A binder for the RapGH repressor from Eubacteriales faces a mixed surface, where hydrophobic side chains lie among charged groups and exposed backbone. It must cover the first without burying the others unpaired. Nothing here was measured: all structures and binding effects are computational predictions.

The target sequence: MDDATLAVVIGDNIRKYRERANLTQGQLAEQAGVGTAFISRVERGEKMMKLKTLYAIADALQVGFDALVYQEHHNVSSQNIIKMLSNKSPEFISGVEQLVRVCIDQFDKEDL

The starting design, a 91-residue minibinder: SSKEEKLIQEALDLAIEGASGESKESAREAAKQIADIAKQMRSEKNKRILTNLIGPVFLRALLNNGDDDDDDDDDYNDDDYYFYHYVKEIQ

Modelled complex:
Amino acid sequence: MDDATLAVVIGDNIRKYRERANLTQGQLAEQAGVGTAFISRVERGEKMMKLKTLYAIADALQVGFDALVYQEHHNVSSQNIIKMLSNKSPEFISGVEQLVRVCIDQFDKEDL
Amino acid sequence: SSKEEKLIQEALDLAIEGASGESKESAREAAKQIADIAKQMRSEKNKRILTNLIGPVFLRALLNNGDDDDDDDDDYNDDDYYFYHYVKEIQ
Repeated sequence: MDDATLAVVIGDNIRKYRERANLTQGQLAEQAGVGTAFISRVERGEKMMKLKTLYAIADALQVGFDALVYQEHHNVSSQNIIKMLSNKSPEFISGVEQLVRVCIDQFDKEDL
Repeated sequence: SSKEEKLIQEALDLAIEGASGESKESAREAAKQIADIAKQMRSEKNKRILTNLIGPVFLRALLNNGDDDDDDDDDYNDDDYYFYHYVKEIQ
């Protein structure tokens, strides 16, 4: 993995956790002590940052370094889905499977 | 596994020693040893645990080396490189 690829991974994760926290880029920038334009560039994967800046963003988002720098895989998301389904009825699980099929079909069509 | 649990304990001891040290070189050496341990991990969970140990050790080494009032948030130096090198290697 090169630096350009890692910058994209970090940017995607920062955007993901920022949106989950219902923060604007400006609000995250304020909490992390950086400029809003910097957050925008980082989220687009245009820059690598100093480690202290990465720590400040991680702290503002209330996540660890692993959440920002680790490339997310289907296995992590699949484990969460499995956990969510572990106490559900067979009828509920069947409904979730149908929703997943619809989403897959929509995503494949929208790539064009 | 019991082997990976022992390796995590070794990594934790190294992180504590690196964080207690007074020199950047001591913290870098601890972080390099933890990175070598992380390469032996098969568990994704354990790799993430070690990533969360290594980052603060490198950061403490960087903060101990003087004035950090630089406002240039998008430039990293050779010292930041070691953490990102570790991250690229474990993925």

The binder initially meets the target through helix 3, helix 4, the acidic loop between them and its C-terminal residue. Each variant is built on the incumbent, the best design so far, and compared with it. Swaps always refer to binder positions.

Assuming the binder acquires Y76->L in the acidic loop, the complex is predicted to be more stable. The tyrosine only grazes the target's D3, M48 and K50, whereas leucine settles against M49 and K50. A compact aliphatic group probably fits better against methionine and the hydrocarbon stem of lysine. Elsewhere, binder F58 reaches target L51, and binder Y84 reaches target I10. This variant becomes the incumbent.

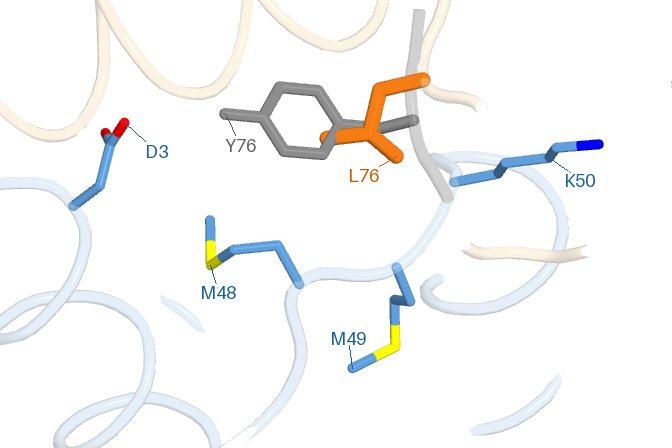
Y76->L near target D3, M48, M49 and K50, with the old side chain gray, the new one orange and target residues blue. In every panel, a dashed line is a polar contact in that particular model; some don't hold up in repeat predictions, and the text doesn't count them.

After E44->D in helix 3, the binder likely binds as before. Either acid merely brushes the target's Y70, so shortening the side chain by a methylene appears to change little. The incumbent keeps E44.

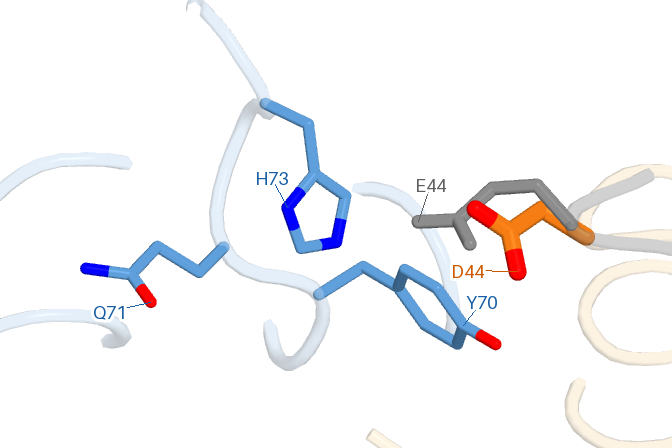
E44->D beside target Y70, Q71 and H73.

It would seem from the model that F83->I, in helix 4, leaves affinity lower. Isoleucine still touches the target's L51 and F65, but the binder shifts. Although some new contacts form, binder R48, F58 and L59 lose their packing against target D66, L51 and K52, respectively. A shorter, branched side chain may be unable to fill the ring's space without moving its neighbors. F83 stays.

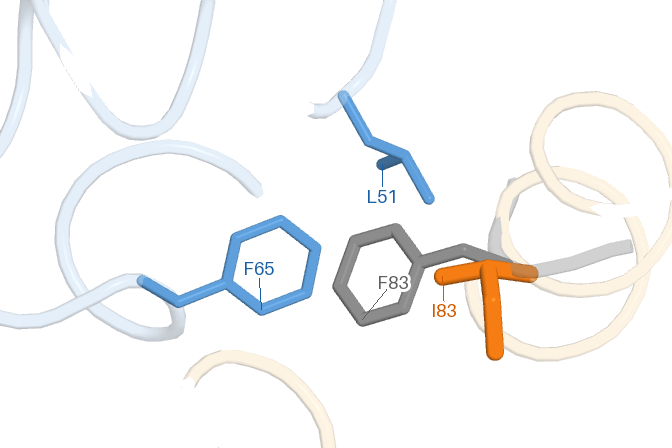
F83->I with target L51 and F65, the old binder superimposed on the new pose.

Carrying P56->V in helix 3 together with F83->V, Y84->E and K88->Q in helix 4, the binder is expected to attach far less firmly. No reliable pose emerges. In the incumbent, P56 has no consistent contact, F83 lies on target L51 and F65, and K88 pairs with target D3. Y84 rests against the target's L6, I10, M48 and L54 and hydrogen-bonds to the M49 backbone. Placing a carboxylate in that hydrophobic setting is plausibly costly, but the swaps cannot be judged separately here. None is kept.

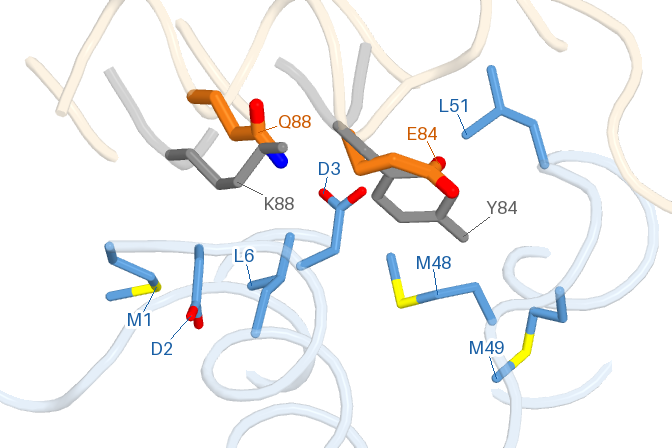
Y84->E and K88->Q, with the variant placed on the earlier pose near target M1, D2, D3, L6, M48, M49 and L51.

For the L59->F variant, altered in helix 3, the predicted affinity holds steady. Phenylalanine lies against the target's K52 and Y55 just as leucine does, while binder K88 and Q91 lose touch with target M1. This patch seems to accept either hydrophobic shape without rewarding the larger. L59 remains.

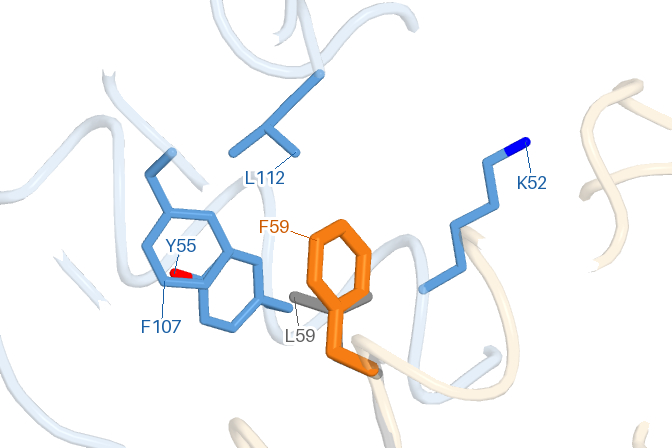
L59->F among target K52, Y55, F107 and L112, the old binder overlaid on the new pose.

With K88->S in helix 4, the modelled complex is about as stable as before. Lysine runs along the target's M1, D2, D3 and L6 and forms a salt bridge with D3; serine touches only M1. The ion pair may be worth little because water competes well for charges near a chain end. The incumbent is unchanged.

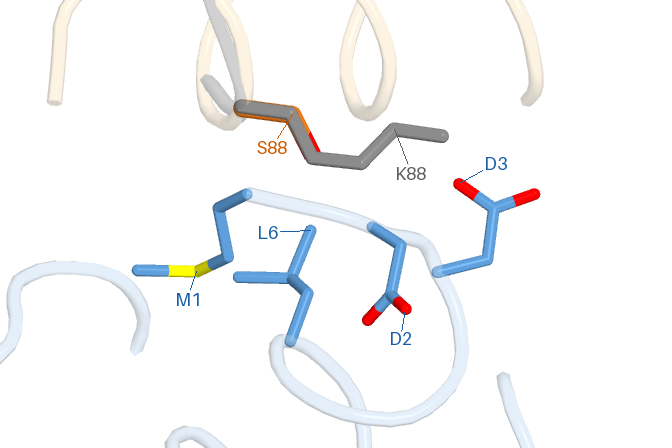
K88->S next to target M1, D2, D3 and L6.

After R48->Y in helix 3, D70->N in the acidic loop, D80->N in helix 4 and Q91->M at the C terminus, the binder likely binds far more loosely. The model cannot place it with confidence. In the incumbent, R48 forms salt bridges with target D66 and E72, D70 skims target K50, D80 hydrogen-bonds to the target's L51 backbone, and Q91 to the backbone of V69 and Q71. So much polar chemistry changes at once that no single swap can be blamed. All are discarded.

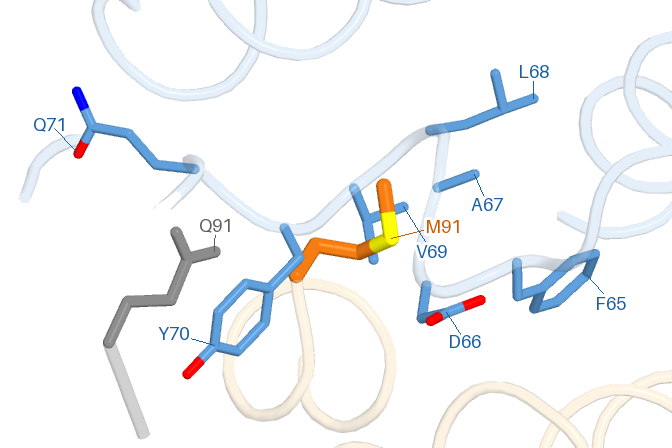
Q91->M near target F65 through Q71, with the variant placed on the earlier pose.

It would seem that D74->G, in the acidic loop, leaves computed affinity where it was. The aspartate's salt bridge with target K47 disappears, and glycine only grazes target K50. However, the backbone of binder D71 now hydrogen-bonds to K50, and binder L76 reaches target M48, so small adjustments in the loop may offset the loss. D74 is retained.

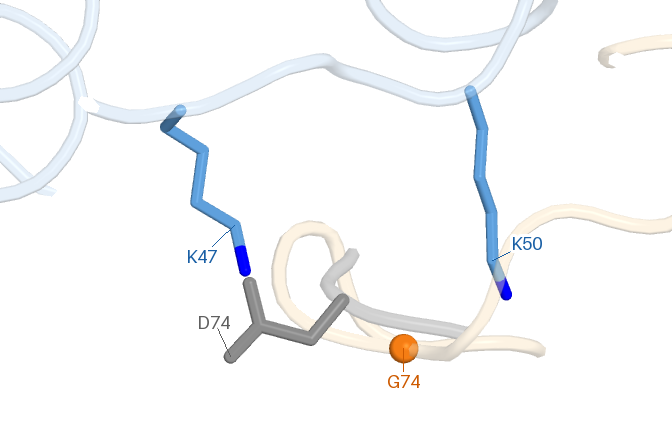
D74->G with target K47 and K50.

Carrying R48->Q in helix 3, the binder is predicted to attach less firmly. Glutamine preserves the packing on target Y70 but, being shorter and neutral, loses the salt bridges to D66 and E72. The pose shifts, bringing binder I8 and L12 onto target F92, and L12 onto V96. The arginine's charge probably helps hold the binder in register, and R48 stays.

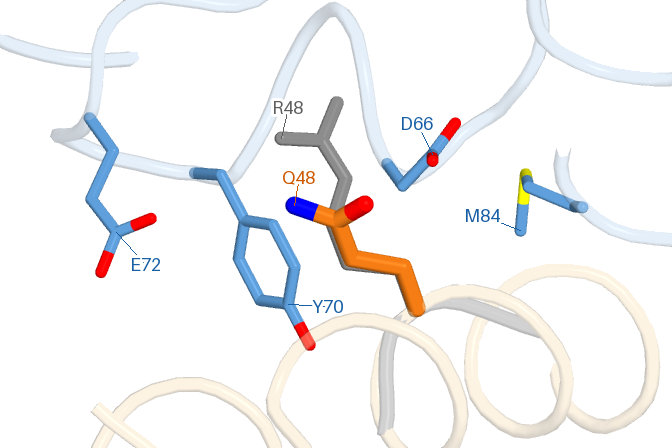
R48->Q with target D66, Y70, E72 and M84, the old binder superimposed on the new pose.

For the C-terminal Q91->Y variant, the predicted affinity declines. Tyrosine still lies against the target's Y70, but gives up the contact with M1 and the hydrogen bonds to the backbone of V69 and Q71. A glutamine amide can both donate and accept hydrogen bonds, which suits exposed backbone, and modest packing gains elsewhere apparently do not replace it. Q91 is kept.

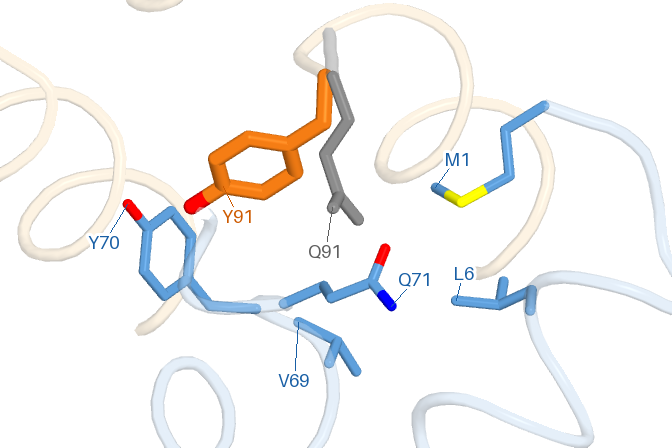
Q91->Y among target M1, L6, V69, Y70 and Q71.

Assuming the binder acquires R48->M in helix 3, the complex is expected to be less stable. Methionine leaves the target's D66, Y70 and E72 for H74 and M84, and the pose again moves so that binder I8 and L12 meet target F92. Since a polar and a nonpolar neutral replacement both fare worse, positive charge is probably what matters here. The incumbent stands.

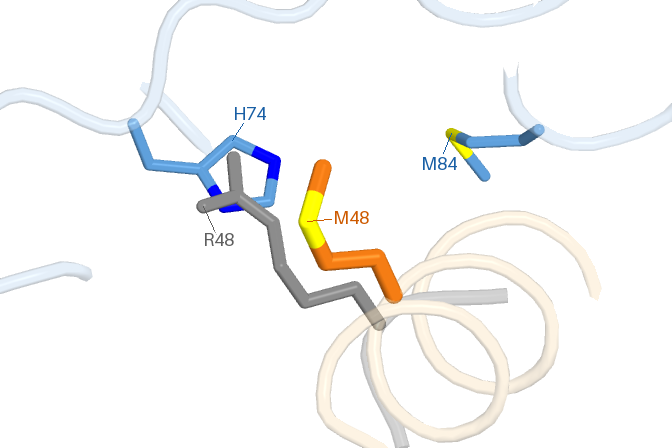
R48->M near target H74 and M84, the old binder overlaid on the new pose.

After F83->V alone, the binder likely binds far more loosely. Valine at this helix 4 position touches target L51 but no longer reaches F65, and binder F58, L76 and Y84 each lose some packing while other contacts form. Predicted binding thus falls with size from phenylalanine through isoleucine to valine, suggesting that the side chain must span this hydrophobic patch. This swap could by itself account for much of the loss in the earlier combination containing it. F83 remains.

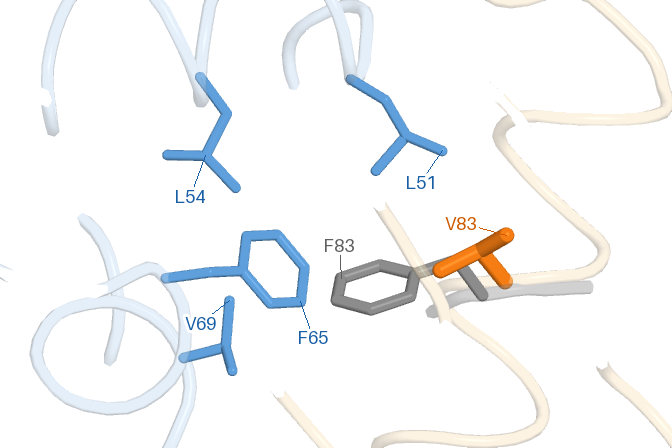
F83->V with target L51, L54, F65 and V69.

The combination of L59->M in helix 3, D72->E and L76->F in the acidic loop, and F83->H in helix 4 would seem to leave predicted affinity far lower. No trustworthy pose is found. In the incumbent, L59 covers target K52 and Y55, the D72 backbone hydrogen-bonds to target K50, and L76 lies on M49 and K50. Putting a smaller, polar ring at the sensitive position 83 is a reasonable suspect, and L76->F restores bulk where leucine had helped, but neither is tested alone. The set is dropped.

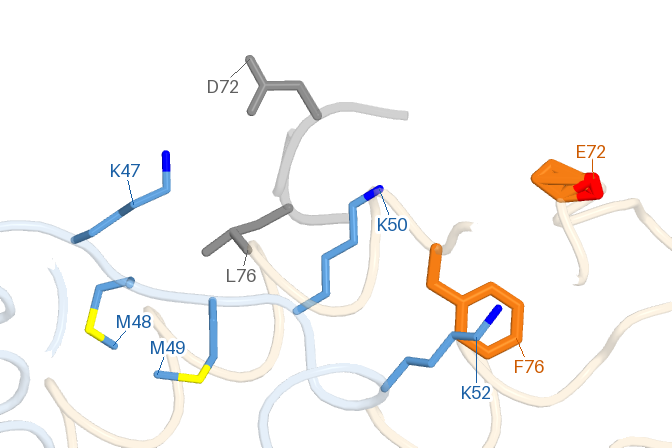
L76->F and D72->E, with the variant placed on the earlier pose near target K47, M48, M49, K50 and K52.

Carrying T51->I in helix 3, the binder is predicted to attach more firmly. Threonine sits at the fringe of the target's F65, D66 and V69; isoleucine makes full contact with F65, D66 and Y70. It keeps threonine's branching but trades the hydroxyl for a longer hydrocarbon arm, which presumably suits the aromatic neighbors. Binder L76 and F83 also gain target M48 and L54, respectively, though some packing on the target's N terminus is lost. This variant becomes the incumbent.

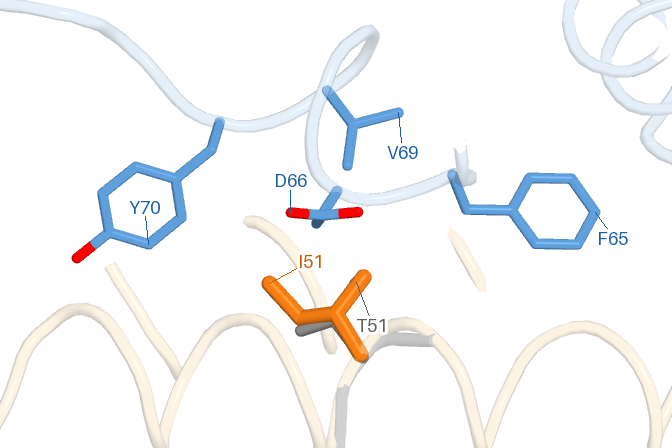
T51->I beside target F65, D66, V69 and Y70.

For the E44->D variant of this new incumbent, the computed affinity holds steady. Glutamate now rests on target Y70. Aspartate does too, adding a hydrogen bond, and binder K47 also reaches that ring. An exposed hydrogen bond may simply replace one to water, yielding little. E44 stays.

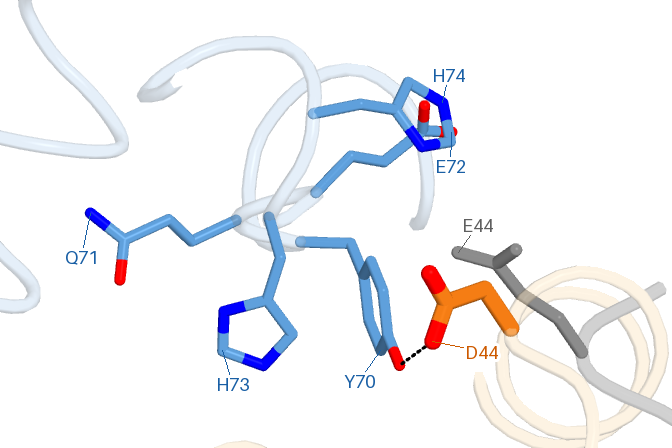
E44->D near target Y70, Q71, E72, H73 and H74.

Assuming the binder acquires F58->L and L62->A in helix 3, with D72->P and D74->G in the acidic loop, the modelled complex is more stable. Residue 58 loosens its contact with target L51, and residue 62 has no lasting contact before or after. P72 gives up the backbone hydrogen bond to target K50 and packs on V34, while G74 skims K50, replacing an aspartate that had become disengaged. Binder D69, D70 and D73 gain salt bridges to target K50, K52 and R41, respectively. Rigid proline and flexible glycine may together reshape the loop to aim its acids at these bases, but the credit belongs to the set: D74->G alone made no clear difference earlier. All four swaps are kept.

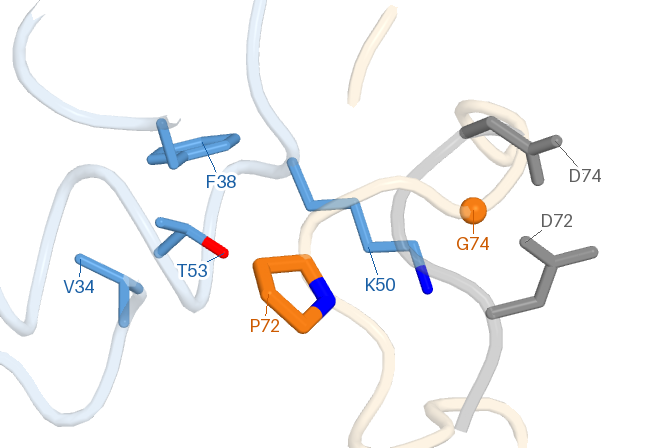
D72->P and D74->G with target V34, F38, K50 and T53, the old binder superimposed on the new pose.

This variant is the best overall, carrying Y76->L, T51->I, F58->L, L62->A, D72->P and D74->G. It is predicted to bind far better than the starting design, and its interface is modelled with confidence.

The final sequence: SSKEEKLIQEALDLAIEGASGESKESAREAAKQIADIAKQMRSEKNKRILINLIGPVLLRAALNNGDDDDDPDGDLNDDDYYFYHYVKEIQ

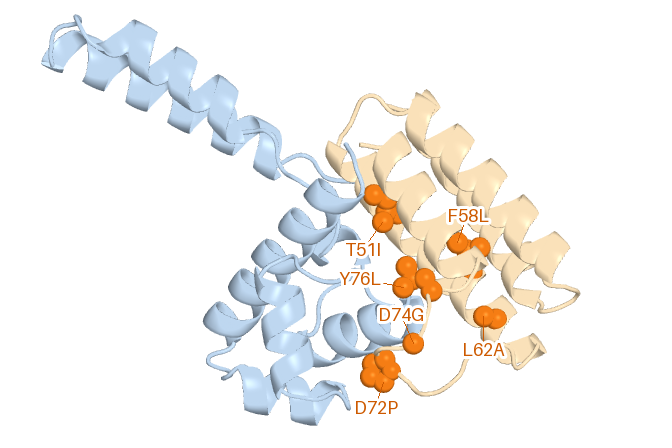
The final complex, with the target pale blue, the binder pale orange and side chains that differ from the start as orange spheres.

For this target, the predictions favor a well-filled hydrophobic center: phenylalanine at binder position 83 against target L51, L54, F65 and V69, isoleucine at 51 against F65 and Y70, and leucine at 76 against M48 and M49. Binder Y84 and N52, which hydrogen-bond to target backbone, also belong to the interface, although neither is varied alone.

Around that center, the predictions favor arginine at binder position 48 for target D66 and E72, glutamine at 91 for the backbone of V69 and Q71, and an acidic loop facing R41, K47, K50 and K52. Positions 44, 59, 74 and 88 tolerate the single swaps tried. The changes to avoid are shrinking residue 83, neutralizing residue 48 and trading the amide at 91 for an aromatic ring.